# Mutating a minibinder against an Actinomycetes acyltransferase

Target, an acyltransferase from an Actinomycetes bacterium: MWKPTTIFNEQYIHIGENTLIGPDISLSAGMVPGQECITNPVVTIGDRCLIGRGSGIVGHFSIEIGDDVWTGHNVYITDQNHGYEDVSLPISKQSQPERAVKIGSGSWLGYGSVVLPGVTIGEHCVIGANSVVTRDVPSYSVAVGVPARVIKRYINGSWVEVD

Starting binder, 64 residues: SLLERRIRRAEEALGLSPDEESDGPNEEEARALARKVMRMYGVDPNDPEILRRMMRIVKRIFFN

This is the structural model for those sequences.
């Protein structure tokens, strides 16, 4: 494993065998160093993953990344966002419930893509560069855009375009 | 092989032509990483064609 730029609460982070984590990444469990998390592990990255330079994997509840997941630079994965509904507080002091994120084995996350709380990306998916994944992506799919939409699926031995 | 399929997918996602060559900074480090990935997937780390393709991919993932 390469040295990340920021890592904390490592006891809640599992990284599988032969996984390569690029430089300048953020890899964290919880909100602050020393926090006792209610889940263990909070972040799981499987075996033989290649996690690109500058990426962030920031877990508060559950981020599960399977085996053989390769990413480009600057991918961001989180299971929590700030809330915004209380106009009497700065957004930085509001939260939404954490929602688990799962990324299936064999998937590719393109440069600059973002995976938001509660998303499950299936096995063997391709997420296009600079895409923002806001909803689940079925296994064996290609999804692109902001918000990401599935544009191809593997059906009966071939990749076919879908609407 | 499994690695060759993954290389092809990564090349497509990155917009890399299989015939394209690229030399530049970090060549020695990229070669070492590419060979490490090849060994992880049970591929001969001295296979020149796979090494060349994997070097381009690891450069795009870990450098620049």
């Amino acid at each position: 494993m390469w040295k990340p730029t920021t890592i904390f609460n490592e006891q809640y982070i599992h990284i599988g065998e032969n996984t390569l984590i690029g430089p300048d990444i953020s890899l964290s469990a919880g909100m602050v160093p020393g926090q006792e998390c209610i889940t263990n592990p909070v972040v799981t990255i499987g075996d033989r993953c290649l996690i690109g330079r500058g990426s962030g994997i920031v877990g508060h509840f559950s981020i599960e990344i399977g085996d053989d997941v390769w990413t480009g630079h600057n991918v961001y994965i989180t299971d929590q966002n700030h809330g915004y509904e209380d106009v009497s507080l700065p957004i930085s002091k509001q939260s939404q419930p954490e929602r688990a994120v799962k990324i299936g084995s064999g998937s590719w996350l393109g440069y600059g893509s973002v995976v938001l709380p509660g998303v499950t990306i299936g096995e063997h998916c391709v997420i296009g560069a600079n895409s923002v994944v806001t909803r689940d992506v079925p296994s064996y799919s290609v999804a692109v855009g902001v918000p990401a939409r599935v544009i191809k699926r593997y059906i009966n031995g071939s990749w076919v375009e879908v609407d | 092989s499994l690695l060759e399929r993954r290389i092809r997918r990564a090349e497509e996602a990155l917009g890399l032509s299989p015939d394209e060559e690229s030399d530049g900074p970090n060549e020695e480090e990229a070669r070492a990483l590419a060979r490490k990935v090849m060994r992880m997937y049970g591929v001969d780390p001295n296979d020149p064609e796979i090494l060349r393709r994997m070097m381009r991919i690891v450069k795009r993932i870990f450098f620049n």

The site lay in the target's loops, where Leu20, Leu50, Trp70 and Trp108 offered nonpolar surface and Arg48, Asp68 and His73 offered polar partners. The binder's first helix ran along the two tryptophans, its second crossed the leucines, and its third reached from Trp70 to His73.

Every structure and binding outcome here was computed, and none was measured in an assay. Each variant was made by mutating the best binder so far, the incumbent, and was compared with it.

## The binder's first helix and the periphery

Pro25→Glu raised predicted affinity. This binder loop position had no lasting contact with the target as either residue, and elsewhere the binder's Arg9 lost its hydrogen bond and packing with target His124. The contacts did not explain the gain, though replacing proline may have relaxed the loop. Glu25 was carried forward.

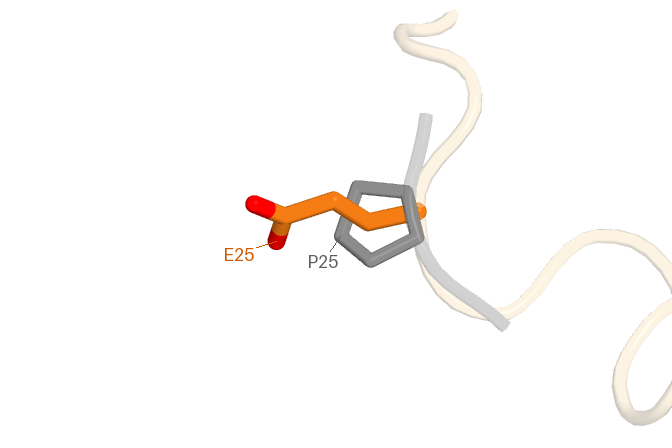
Pro25→Glu, with no target residue near enough to draw; close-ups show the old side chain in gray, the new in orange and any target residues in blue. The close-ups each come from a single predicted structure, whose polar contacts are dashed; the description keeps to bonds found in a majority of the models.

Arg6→Lys with Leu14→Met, both in helix 1, gave a variant expected to be a stronger binder. Lysine kept arginine's hydrogen bond to the backbone of target Asp68 and its packing against Asp68 and Trp70, but let go of Gly106. Methionine lay against target Trp108 as leucine had, and binder Met40 gained contact with target Arg48. The mutations preserved positive charge and nonpolar character, respectively, and neither could be credited alone. Both joined the incumbent.

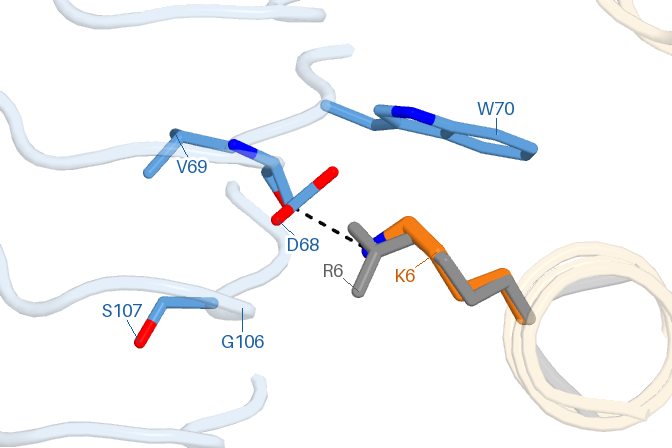
Arg6→Lys beside target Asp68, Trp70, Gly106 and Ser107.

With Glu29→Ala and Asn64→Phe, predicted affinity fell. At the binder's C-terminus, phenylalanine rested on target His73, where asparagine had only grazed Arg53 and His73. In helix 2, alanine could not keep glutamate's hydrogen bond to target Trp2, and binder Leu33 and Phe62 also lost touch with that ring. Those losses may have outweighed the new packing, although the mutations were not tested separately. The pair was dropped.

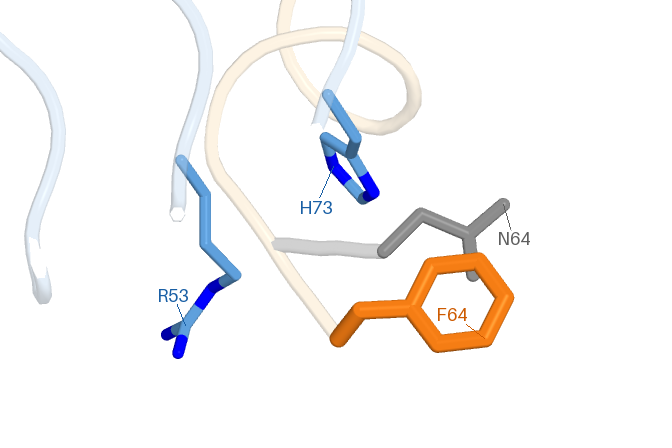
Asn64→Phe near target Arg53 and His73.

Leu2→Arg left predicted affinity about the same. Leucine, at the start of helix 1, had made no persistent target contact. Arginine formed a salt bridge with target Asp68 but also came near the positive Arg48, so attraction and repulsion may have cancelled. Leu2 stayed.

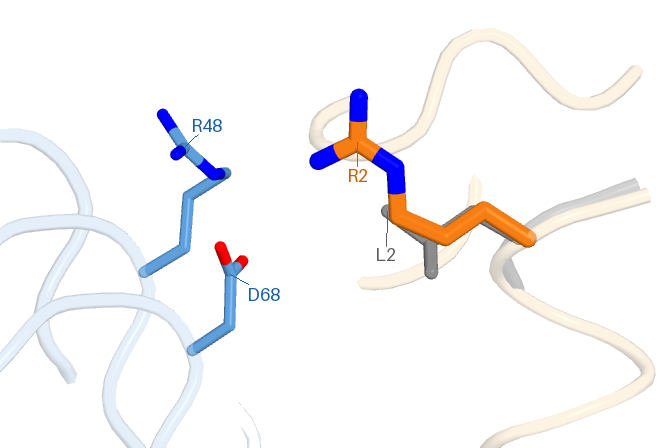
Leu2→Arg with target Arg48 and Asp68.

Arg35→Gln made the binder neither more nor less likely to bind, by the model. Neither side chain engaged the target from this helix 2 position, which probably explained why removing the charge mattered so little. The incumbent stood.

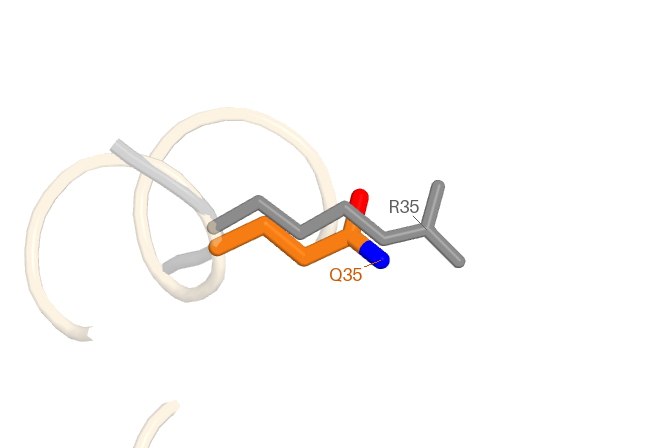
Arg35→Gln, with no target residue close enough to be shown.

## Side chains facing target Leu20, Arg48 and Trp70

Met14→Ile with Met40→Glu sent predicted affinity far lower. Met14 had covered target Trp108, and Met40, in helix 2, had lain along Asn18 and Arg48. The variant could not be placed reliably on the target, so its contacts were unknown. Isoleucine branches close to the backbone and may have fitted poorly, while glutamate may have been costly to bury even near an arginine. Either could have been responsible, and both were discarded.

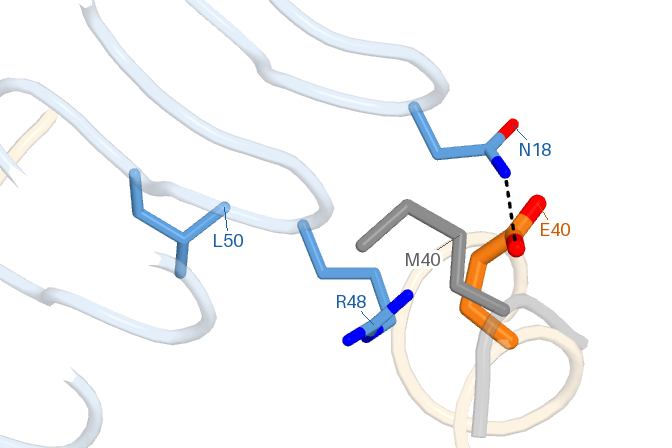
Met40→Glu among target Asn18, Arg48 and Leu50.

Predicted affinity was essentially unchanged by Lys36→Arg. Both helix 2 side chains leaned on target Leu20, presumably through their aliphatic stems. Binder Met40 shifted from target Arg48 to Leu20, while binder Arg9 lost contact with target Val126 and binder Phe62 with target Trp2. With no net benefit, Lys36 was retained.

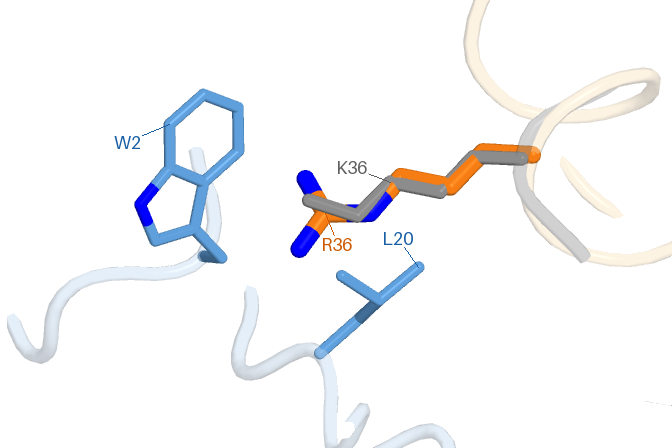
Lys36→Arg near target Trp2 and Leu20.

Met54→Val was expected to bind about as well as the incumbent. Methionine had reached from helix 3 to target Trp70, and the shorter valine did not, while binder Met40 picked up target Leu20. This particular contact with Trp70 appeared dispensable, perhaps because other binder residues still surrounded the ring. The mutation was not adopted.

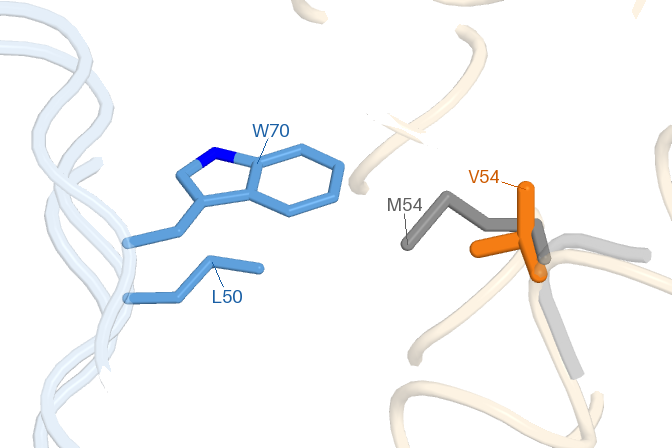
Met54→Val with target Leu50 and Trp70.

The combination of Leu3→Phe and Met40→Phe was expected to be a weaker binder. Phe3 met target Trp70 as leucine had. Phe40 kept target Asn18 but exchanged Arg48 for Leu20, and binder Arg9 lost target Val126. Rigid rings may have fitted less well than the aliphatic chains they replaced, but the cost could not be assigned to either. Neither was kept.

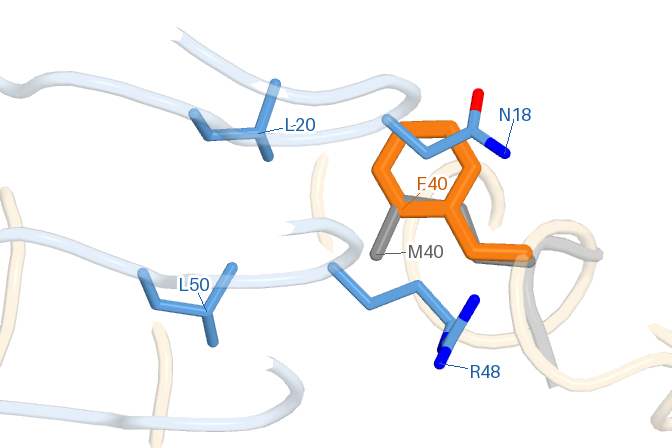
Met40→Phe facing target Asn18, Leu20, Arg48 and Leu50.

## Binder helices 1 and 3 around the target's tryptophans

Predicted affinity fell sharply with Ile61→Met. Near the end of helix 3, isoleucine had bridged target Leu50 and Trp108. Methionine kept Leu50 and the backbone-to-backbone hydrogen bond with target Arg53 but lost Trp108, and neighbouring binder Phe62 came away from Leu50. A compact, branched side chain seemed to fill this space better than a flexible, linear one. Ile61 remained.

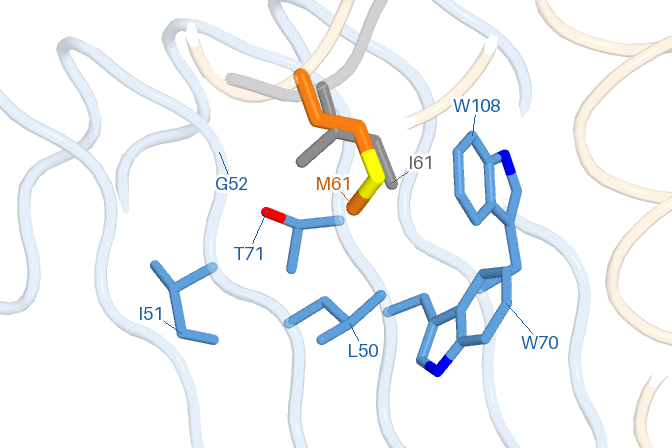
Ile61→Met among target Leu50, Gly52, Trp70 and Trp108.

Leu3→Asn made the binder far less likely to bind, by the model. Leucine had sat against target Trp70, whereas the variant had no dependable modelled position on the target. Asparagine is smaller, polar and less favourable in a helix, so it may have both uncovered the ring and loosened helix 1. It was rejected.

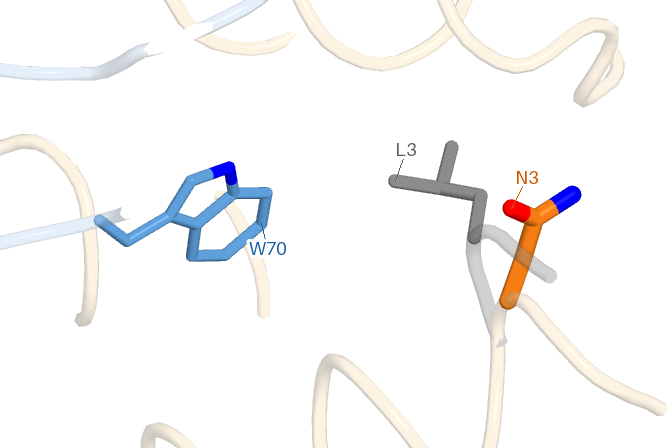
Leu3→Asn next to target Trp70.

For Lys6→Met with Ile61→Met, predicted affinity was much lower. Met6 still touched target Asp68 and Trp70 but could not donate lysine's hydrogen bond to the Asp68 backbone. Met61 this time retained target Leu50, Trp108 and the Arg53 backbone bond, hinting that its drawback lay in the quality of fit more than in one missing contact. Because Ile61→Met alone had already fared badly, the cost of Met6 was uncertain. The incumbent was unchanged.

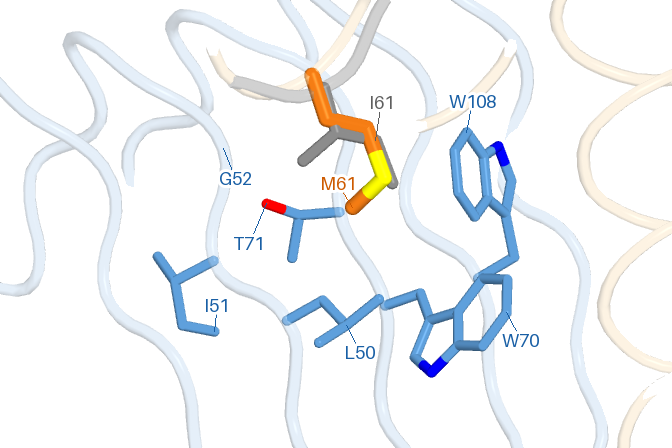
Ile61→Met with target Leu50, Thr71, Trp70 and Trp108.

Lys6→Leu together with Phe62→Asn was expected to be a much weaker binder. Leucine likewise kept the packing at position 6 without the hydrogen bond. Phe62, in helix 3, had spread across target Trp2, Leu20, Gly22 and Leu50, whereas asparagine merely brushed Gly22, Pro23 and Ile51 through Arg53. New contacts from binder Ile7 to target Trp70 and binder Ile61 to target Gly52 did not compensate. Losing the broad aromatic surface was a plausible cause, though it was not isolated. Both mutations were set aside.

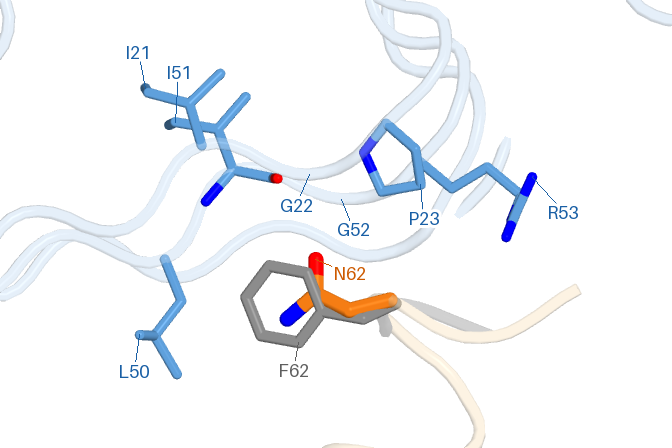
Phe62→Asn beside target Gly22, Pro23, Leu50 and Arg53.

Lys6→Pro on its own lowered predicted affinity greatly. Proline touched target Trp70 but lost both packing and hydrogen bonding with Asp68, while binder Met40 gained target Leu20. Every uncharged replacement here had lost that bond, suggesting a need for a donor, but proline could also have distorted helix 1. Lys6 was kept.

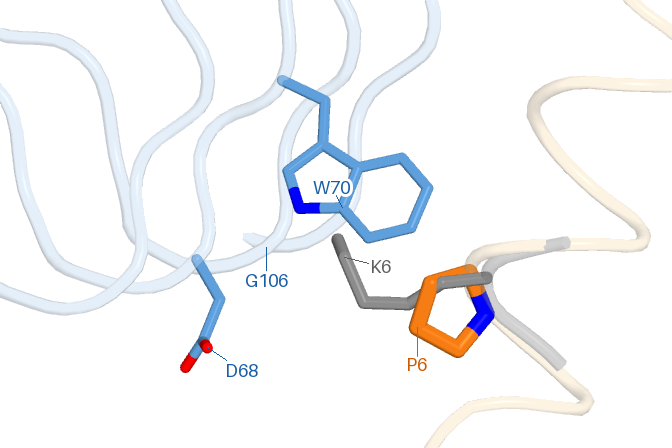
Lys6→Pro near target Asp68, Trp70 and Gly106.

## Around target Gly106 and Leu50

Predicted affinity rose with Arg9→Gln and Arg56→Asn. In helix 1, Arg9 had touched only target Val126. Glutamine kept that contact, added packing against Trp108 and hydrogen-bonded to the Gly106 backbone. Binder Lys6 gained bonds to the backbones of target Gly106 and Ser107, and binder Met40 reached target Leu20. Position 56, in helix 3, stayed clear of the target. The shorter, neutral glutamine may have let helix 1 settle against the loop, although a contribution from Asn56 could not be excluded. This variant became the incumbent.

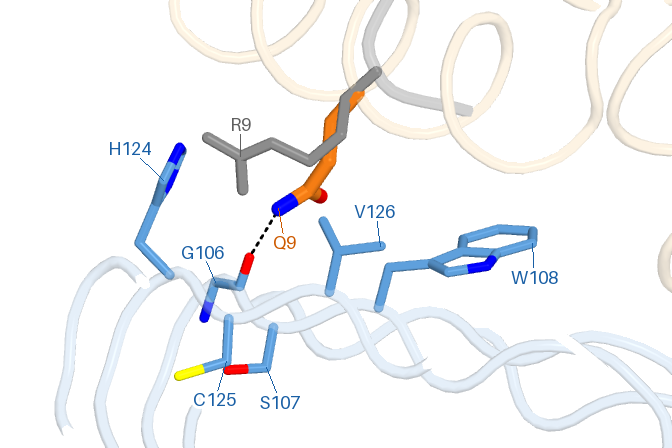
Arg9→Gln with target Gly106, Ser107, Trp108 and Val126.

Val37→Phe with Phe63→Tyr left the binder much less likely to bind, by the model. Val37 had nestled against target Leu50 from helix 2, and Phe63, in the binder's tail, had hydrogen-bonded through its backbone to target His73. No trustworthy arrangement of the new complex emerged. A large ring in valine's place may have crowded the interface, but the tyrosine was not tested alone. Neither mutation was carried forward.

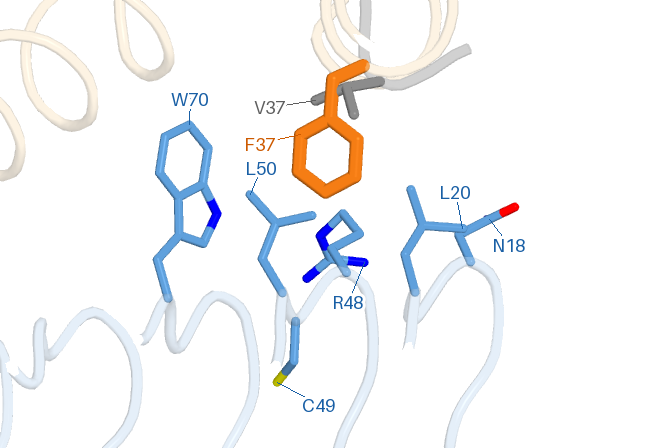
Val37→Phe among target Leu20, Arg48, Leu50 and Trp70.

## What the target favored

The best design overall carried Arg6→Lys, Arg9→Gln, Leu14→Met, Pro25→Glu and Arg56→Asn. Its interface was modelled with confidence, and its predicted affinity was far higher than that of the starting binder.

Best design: SLLERKIRQAEEAMGLSPDEESDGENEEEARALARKVMRMYGVDPNDPEILRRMMNIVKRIFFN

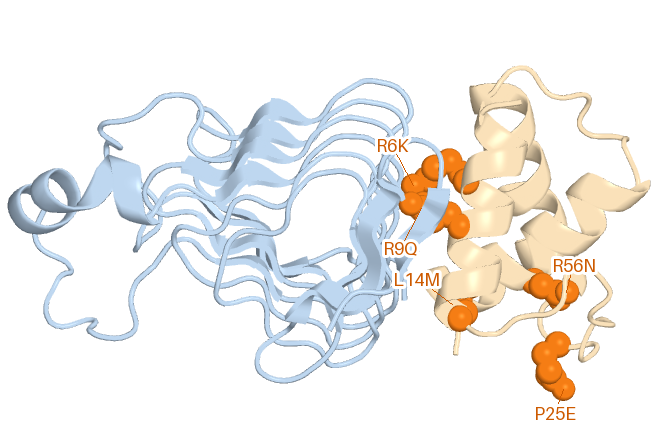
The whole final complex, with the target in pale blue, the binder in pale orange and side chains that differ from the start as orange spheres.

The predictions favored closely fitted nonpolar side chains over the target's tryptophans and leucines. Binder Leu3 on target Trp70 and binder Ile61 between target Leu50 and Trp108 had the clearest support. Evidence from paired mutations also favored keeping the binder's small Val37, flexible Met14 and Met40, and aromatic Phe62. Binder Ala10, Ala13 and Ile57 lay against the tryptophans, and binder Tyr41 hydrogen-bonded to target Arg48, Asp68 and Trp70, but these positions were never varied.

Beside that patch, the predictions favored hydrogen-bond donors that reached the target's backbone: binder Lys6 toward Asp68, Gly106 and Ser107, and binder Gln9 toward Gly106. The mutations tried at binder positions 2, 35, 36 and 54 made little difference.

The predictions argued against asparagine at binder position 3, proline at 6 and methionine at 61. Less certainly, they disfavored nonpolar residues at 6, large rings at 3, 37 or 40, negative charge at 40 and a small polar residue at 62.